The starting design was a nanobody (VHH) seated against a mostly helical patch of a DUF469 domain-containing protein from Cytophagales.

Target sequence: MKDDKEILFRIEFTRKLTEAEQDVAIDSFIDLLETNGLLWGGGGGLTYIMGGLSHKNDDFFNETKVKNLLLRWVNQTPLAASIDFNIDFSD

Starting nanobody: QVQLQESGGGLVQPGGSLRLSCAASGSISSIDEMGWYRQAPGKQRELVAAIDSDGSTDYADSVKGRFTISRDNAKNTVYLQMNSLKPEDTAVYYCTAQSVEEVKAYWGQGTQVTVSS

Predicted structure:
């Protein structure tokens, strides 16, 4: 992939979710991604979601707009607590 | 610190129009997007419209064609023109501003819009 064509993120949930709650949150997150043509490489657990996002078409990728979409999602999702874009996977 | 001040809400009959304004002040240089959310009693808060610094807009399906968001960059103010109002548009409308650099959203106190015959 080209440089600057992916963002890294980690979203923390407010607490440890039940599996049913996680399913709802993940479905909502995937709906956001599909609506905006975004591809997710990553995963999550009962306390978080993390990974990298890219776009199906590199010409449409805009780092700030993608980060704005994620921040909106966190602010609209009651079970989401925070998001961090400065992810260092070596930690 | 960003402060948001909404104005323009009120009571209007179905089919009527209102124009909301939201002025941003404080440390506003990092704001990437401003917009409006609404919340009706007993319902979840929903995005109504957003506009970014490039002028790109996003609207909820329920308001497309009736509401228009615009921005005056010189005044750091966003507007929501609401036409053809319906009773289901009744809600508290909240102005928002987001900063990707700060990873933070700011909210106004809300302004009531009531559409009733």
């Amino acid at each position: 992939m080209k440089d600057d064509k992916e963002i890294l993120f980690r979203i923390e949930f407010t607490r440890k979710l039940t599996e049913a709650e996680q399913d709802v949150a993940i479905d909502s997150f995937i709906d956001l991604l599909e609506t905006n043509g975004l591809l997710w490489g990553g995963g999550g657990g009962l306390t978080y979601i993390m990974g990298g996002l890219s776009h199906k078409n590199d010409d449409f990728f805009n780092e700030t707009k993608v980060k704005n979409l994620l921040l909106r999602w966190v602010n609209q999702t009651p079970l989401a607590a925070s998001i961090d874009f400065n992810i260092d996977f070596s930690d | 610190q960003v402060q948001l001040q909404e104005s323009g809400g009120g009571l209007v009959q179905p089919g009527g129009s209102l124009r909301l304004s939201c002025a941003a002040s404080g440390s506003i240089s990092s704001i990437d997007e401003m917009g409006w959310y609404r919340q009706a009693p007993g319902k979840q808060r929903e995005l109504v419209a957003a506009i970014d610094s490039d002028g790109s807009t996003d609207y909820a399906d329920s308001v497309k064609g009736r509401f228009t968001i615009s921005r005056d960059n010189a005044k750091n103010t966003v507007y929501l023109q609401m036409n053809s109002l319906k009773p289901e548009d009744t809600a508290v409308y909240y102005c928002t501003a987001q900063s990707v650099e700060e990873v933070k959203a700011y909210w106004g106190q809300g302004t009531q819009v009531t559409v009733s015959s």

Every structure and binding effect described here was computed, not measured. Residues are numbered sequentially along each chain, not by an antibody scheme.

The binder's CDR3 placed Gln98 against the target's Asn68, Leu71 and Arg72, Val100 against Lys67 and Asn68, and Val103 against Ile83 and Phe85. From CDR1, Asp32 touched target Thr64, while Glu33 formed a salt bridge with Arg72. From CDR2, Asp58 also paired with Arg72, and Asp52, Asp54 and Ser56 gathered around target Lys65. Framework residues Tyr37, Arg45 and Leu47 met the target's Gln76, Asn75 and Arg72, respectively. Each new design was compared with its parent sequence, the best design up to that point.

Carrying V100W in CDR3, the nanobody was predicted to be a far weaker binder than the parent sequence. Valine had rested on target Lys67 and Asn68, whereas the tryptophan design could not be placed reliably. The indole may have been too bulky to sit so near the helix.

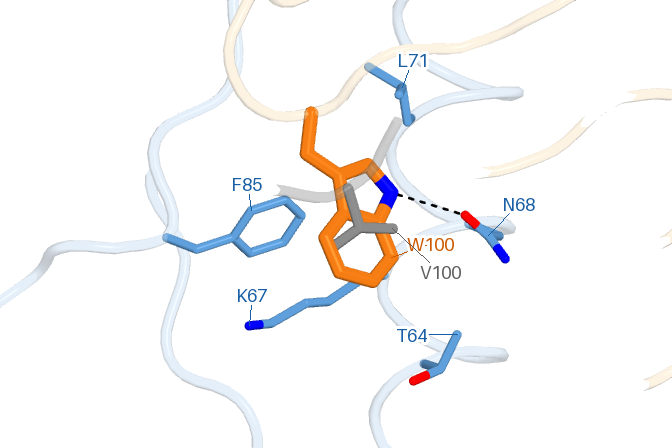
V100W near target Lys67 and Asn68, with the old side chain in gray, the new one in orange and target residues in blue. These views use one predicted model apiece and draw its polar contacts as dashes; a bond that most other predictions lack is treated as absent in the text.

Set against the parent sequence, Q98T came out worse in the prediction. Glutamine had hydrogen-bonded to target Asn68 and to the backbone of Asn68 and Arg72, while touching Leu71. Threonine kept only the bond to the Asn68 side chain, and binder Leu47 left Arg72. A short, branched side chain probably could not replace the amide.

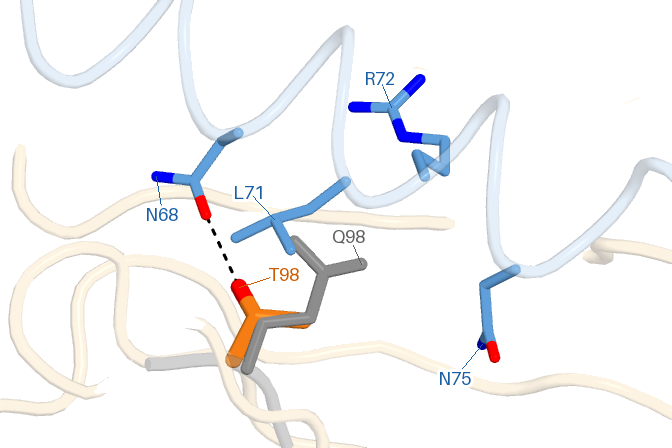
Q98T with target Asn68, Leu71 and Arg72.

K104N yielded a binder expected to grip the target less firmly. Both side chains only grazed target Leu71 from this CDR3 position, so the contacts did not explain the loss.

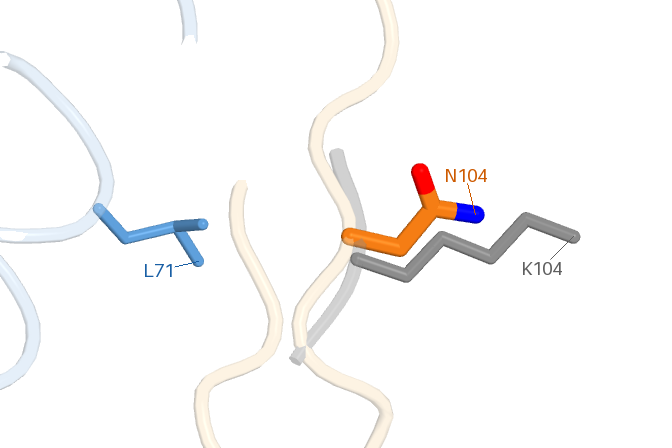
K104N beside target Leu71.

As for V103I, the modelled binder ended up binding about as well as before. Like valine, isoleucine lay against the target's hydrophobic Ile83 and Phe85, and its extra carbon apparently added nothing. The parent sequence was kept.

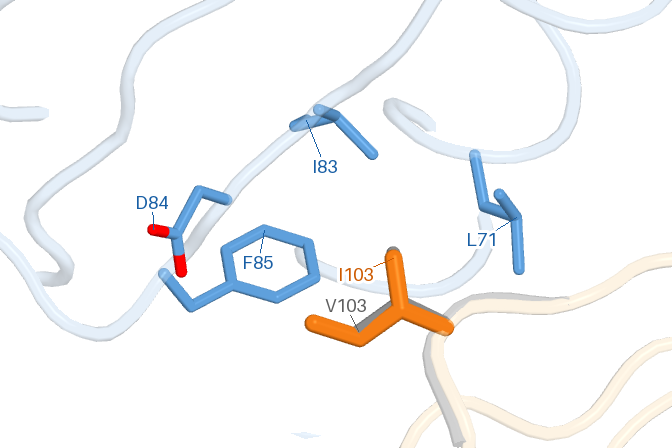
V103I with target Ile83 and Phe85.

As I read the prediction, D52E in CDR2 was a non-event for binding. The longer acid preserved the salt bridge to target Lys65, suggesting that either length served. Binder Tyr37 gained a hydrogen bond to Gln76, while Gln98 lost its bond to the Arg72 backbone. The substitution was not retained.

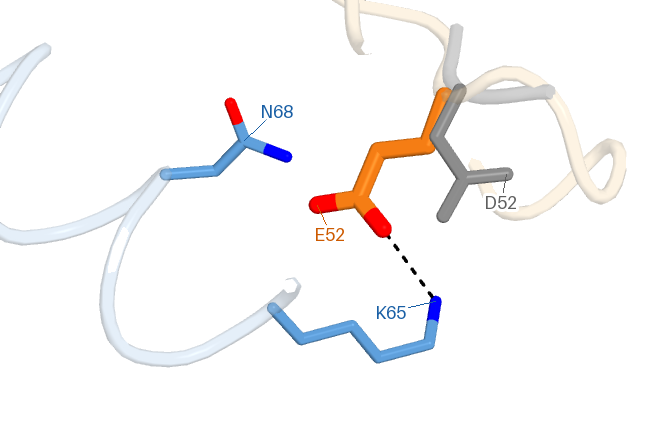
D52E with target Lys65 and Asn68.

With S99G and V100L together, the design was predicted to bind far more weakly. Ser99 had only brushed target Leu71, and Val100 had leaned on Lys67 and Asn68, but now no dependable binding arrangement emerged. Glycine may have loosened CDR3, or leucine may have crowded the helix; their effects could not be separated.

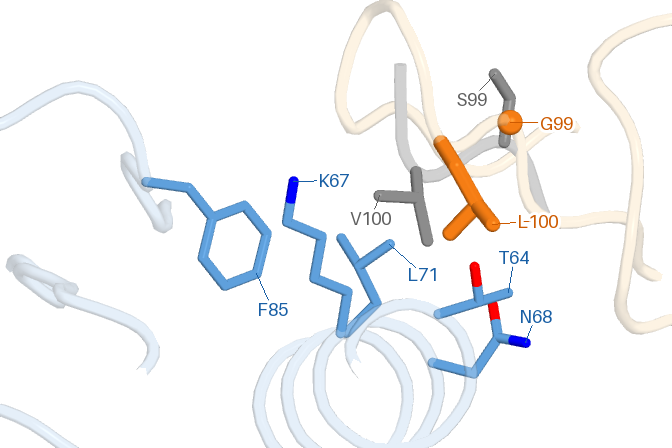
S99G and V100L with target Lys67, Asn68 and Leu71.

For D32Y in CDR1, the computed comparison came out better. Aspartate had touched only target Thr64, while tyrosine covered Asn68 too, plausibly because a flat ring offers a broader packing surface. Binder Glu33 gained a hydrogen bond to Asn68 and Val100 reached Thr64, although Gln98 lost its bond to the Arg72 backbone. This design became the parent sequence.

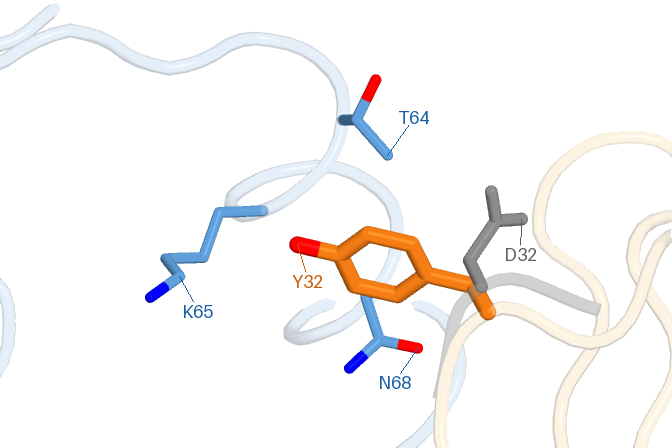
D32Y with target Thr64, Lys65 and Asn68.

E33Y with V100Q yielded a binder predicted to hold the target far less firmly. Glu33 had supplied a salt bridge to target Arg72 and a hydrogen bond to Asn68, and Val100 had packed against Thr64, Lys67 and Asn68. The new design found no convincing placement. Removing the charge, making position 100 polar, or both could have been responsible.

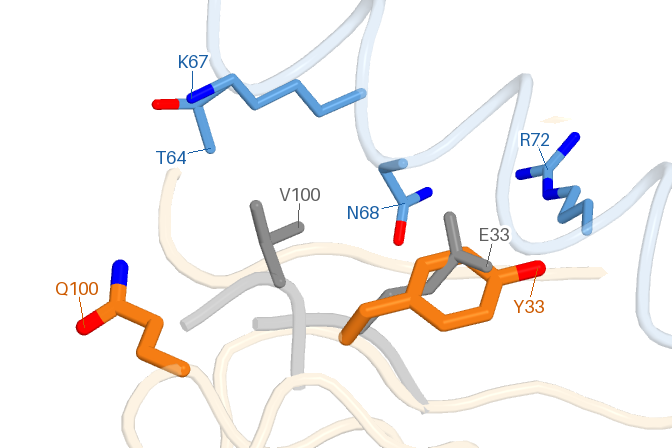
E33Y and V100Q laid onto the parent's pose, with target Thr64, Lys67, Asn68 and Arg72.

As for M34V with Q98N, the binder ended up with better predicted binding. Position 34 in CDR1 made no steady target contact before or after. Asn98 gave up glutamine's contacts with target Arg72 and the Asn68 backbone, but hydrogen-bonded to both Asn68 and Asn75 and stayed against Leu71. In the framework, Tyr37 gained packing and a hydrogen bond with Asn75, and the Leu47 backbone bonded to Gln76. The shorter amide may have let the framework settle closer, though neither substitution was tested alone. Both were carried forward.

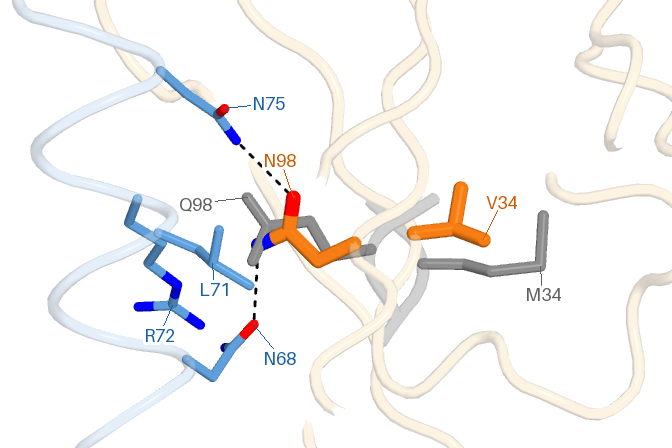
M34V and Q98N with target Asn68, Leu71 and Asn75.

To my eye, the prediction for D58E in CDR2 showed a large loss for binding. The salt bridge to target Arg72 survived and binder Tyr32 reached Lys65, but the newly gained framework contacts with Asn75 and Gln76 disappeared. Keeping the bridge with a longer side chain may have shifted the framework away.

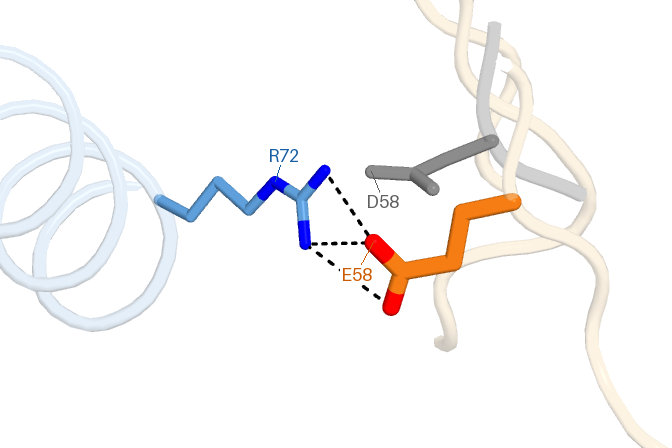
D58E beside target Arg72.

Carrying N98I, the nanobody was expected to be a weaker binder than the parent sequence. Isoleucine packed against target Asn68, Leu71 and Arg72 but could not make asparagine's hydrogen bonds, and the same framework contacts were lost. Extra packing elsewhere, of binder Tyr32 on Lys65 and Val103 on Leu71, apparently did not compensate.

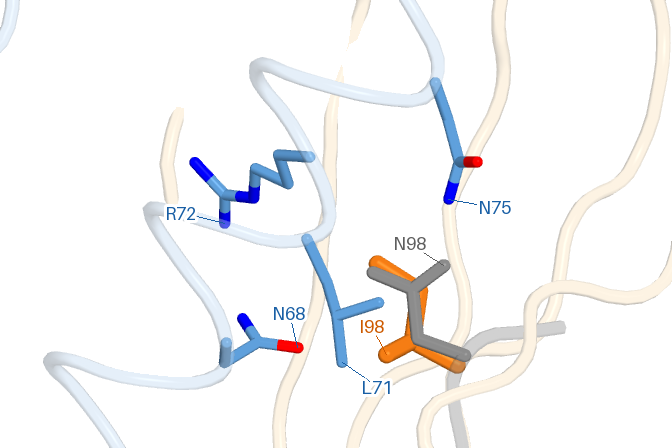
N98I with target Asn68, Leu71, Arg72 and Asn75.

Compared with the parent sequence, V103A was computed to bind better. Alanine touched target Ile83 and Phe85 just as valine had, so the contacts gave no clear reason. Perhaps a methyl group fitted more easily, although the earlier isoleucine had shown no penalty for added size. Ala103 joined the parent sequence.

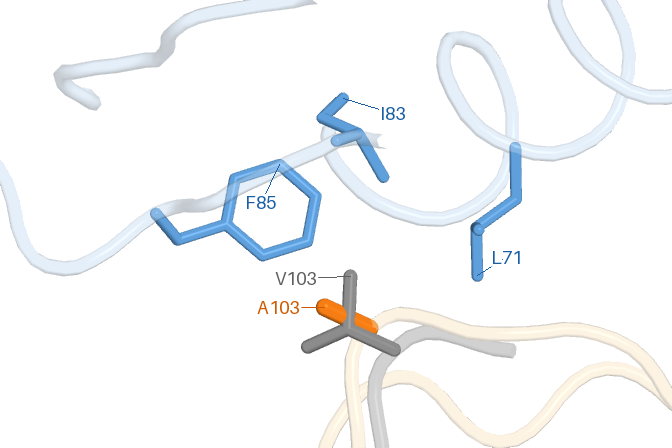
V103A with target Leu71, Ile83 and Phe85.

S99L yielded a binder modelled to grip just as firmly. Leucine, like serine, only skimmed target Leu71, so its added hydrophobic surface probably found little to cover. Serine stayed.

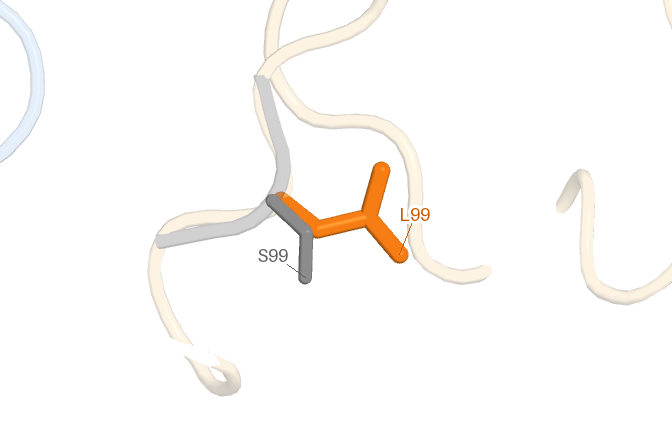
S99L, with no target residue close enough to be drawn.

As for T96Y with V100L in CDR3, predicted binding ended up worse. Thr96 had made no steady contact, and tyrosine only brushed target Arg72 and Asn75. Leu100 kept valine's partners, Thr64, Lys67 and Asn68, but the hydrogen bonds from binder Tyr37 to Asn75 and Leu47 to Gln76 were lost. Bulk at either position may have disturbed the fit.

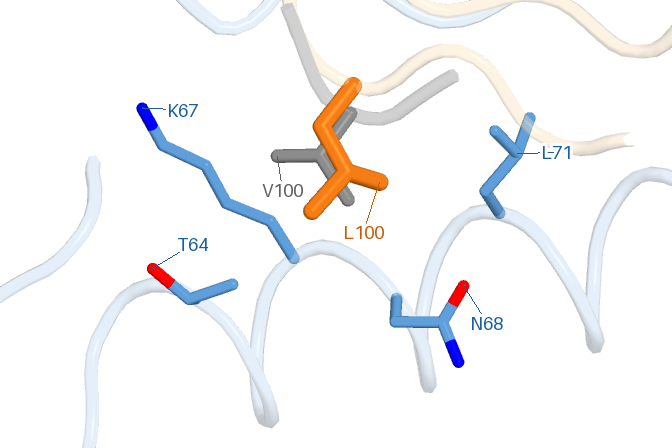
V100L with target Thr64, Lys67 and Asn68.

The way I saw it, Y32R was a large predicted loss for binding. Arginine still touched target Thor64 but no longer covered Asn68. Besides removing the ring, it put a positive charge near the target's Lys65, which may have repelled it.

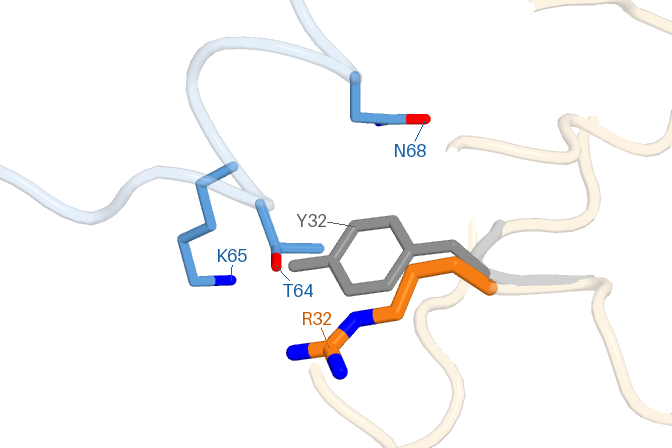
Y32R with target Thr64, Lys65 and Asn68.

Carrying Y32F, the nanobody was predicted to bind no differently from the parent sequence. Phenylalanine retained target Thor64 and Asn68 and added Lys65, while binder Arg45 lost its hydrogen bond to the Asn75 backbone. This suggested that the ring mattered more than the hydroxyl. Tyrosine was kept.

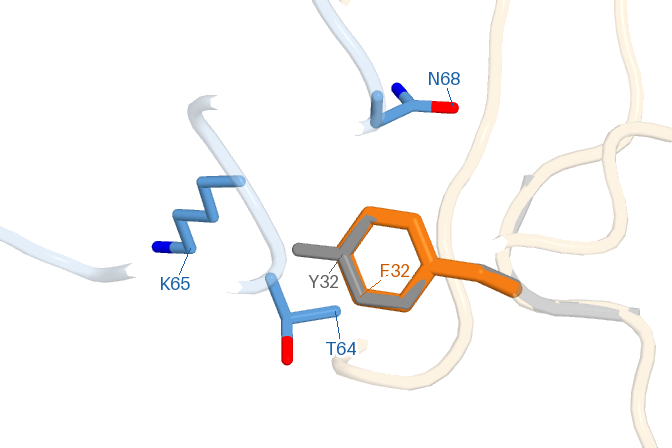
Y32F with target Thor64, Lys65 and Asn68.

For N98G, the computed comparison came out far worse. Glycine has no side chain, so the hydrogen bonds to target Asn68 and Asn75 vanished and only a glancing contact with Leu71 remained. Binder Asp58 added packing against Arg72, but that seemingly could not offset a gap at the center of the interface.

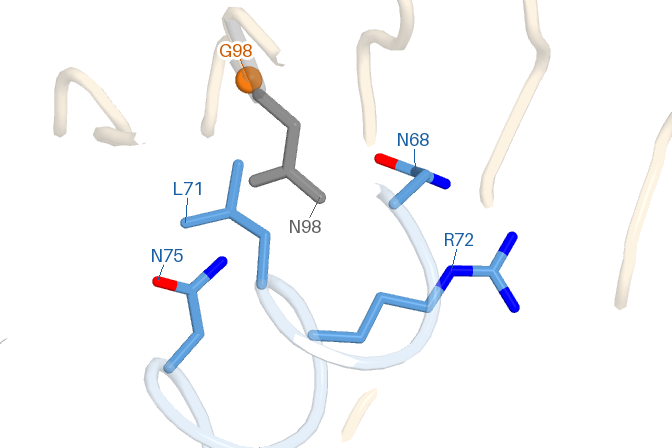
N98G with target Asn68, Leu71 and Asn75.

Y32W with N98G yielded a binder expected to grip far less firmly. Tyr32 had covered target Thor64 and Asn68, and Asn98 had linked Asn68 with Asn75, but the new design had no trustworthy placement. Since glycine alone had been very costly, this said little about tryptophan.

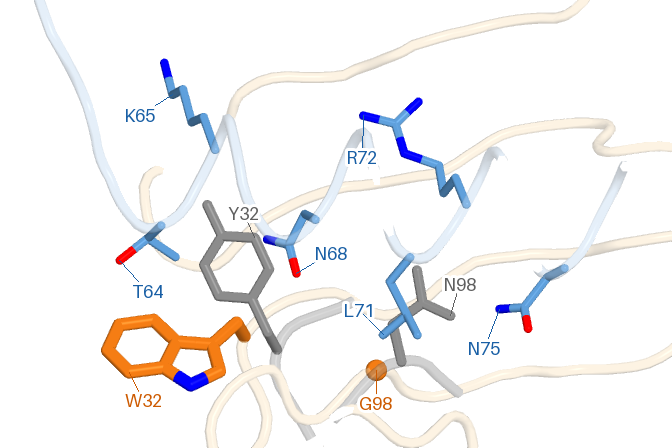
Y32W and N98G with target Thor64, Asn68, Leu71 and Asn75.

The best design overall carried D32Y, M34V, Q98N and V103A. It was predicted to bind far better than the start, with a confidently modelled interface.

Final sequence: QVQLQESGGGLVQPGGSLRLSCAASGSISSIYEVGWYRQAPGKQRELVAAIDSDGSTDYADSVKGRFTISRDNAKNTVYLQMNSLKPEDTAVYYCTANSVEEAKAYWGQGTQVTVSS

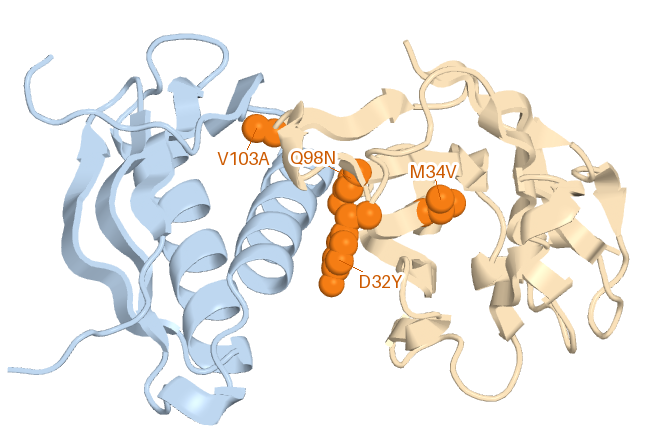
The whole final complex, with the target in pale blue, the binder in pale orange and side chains that differ from the start as orange spheres.

The predictions favored a binder that followed the target's helical face from Thr64 to Gln76. At binder position 32 they preferred tyrosine or phenylalanine over target Thor64 and Asn68. At 98 they preferred an amide, with asparagine (introduced alongside Val34) linking Asn68 and Asn75. Compact side chains suited the CDR3 packing sites: valine at 100 against the helix, and alanine at 103 against Ile83 and Phe85. The binder's acids Glu33 and Asp58 held target Arg72, while framework Tyr37, Arg45, Leu47 and Trp107 engaged the region around Asn75 and Gln76. The early CDR2 links to Lys65 were absent from the final interface.

The predictions disfavored arginine at binder position 32, the longer acid at 58, threonine, isoleucine or glycine at 98, tryptophan at 100 and asparagine at 104. Every paired change that replaced Val100 also fared worse, and added packing did not rescue designs that lost the framework's hydrogen bonds from Tyr37 and Leu47.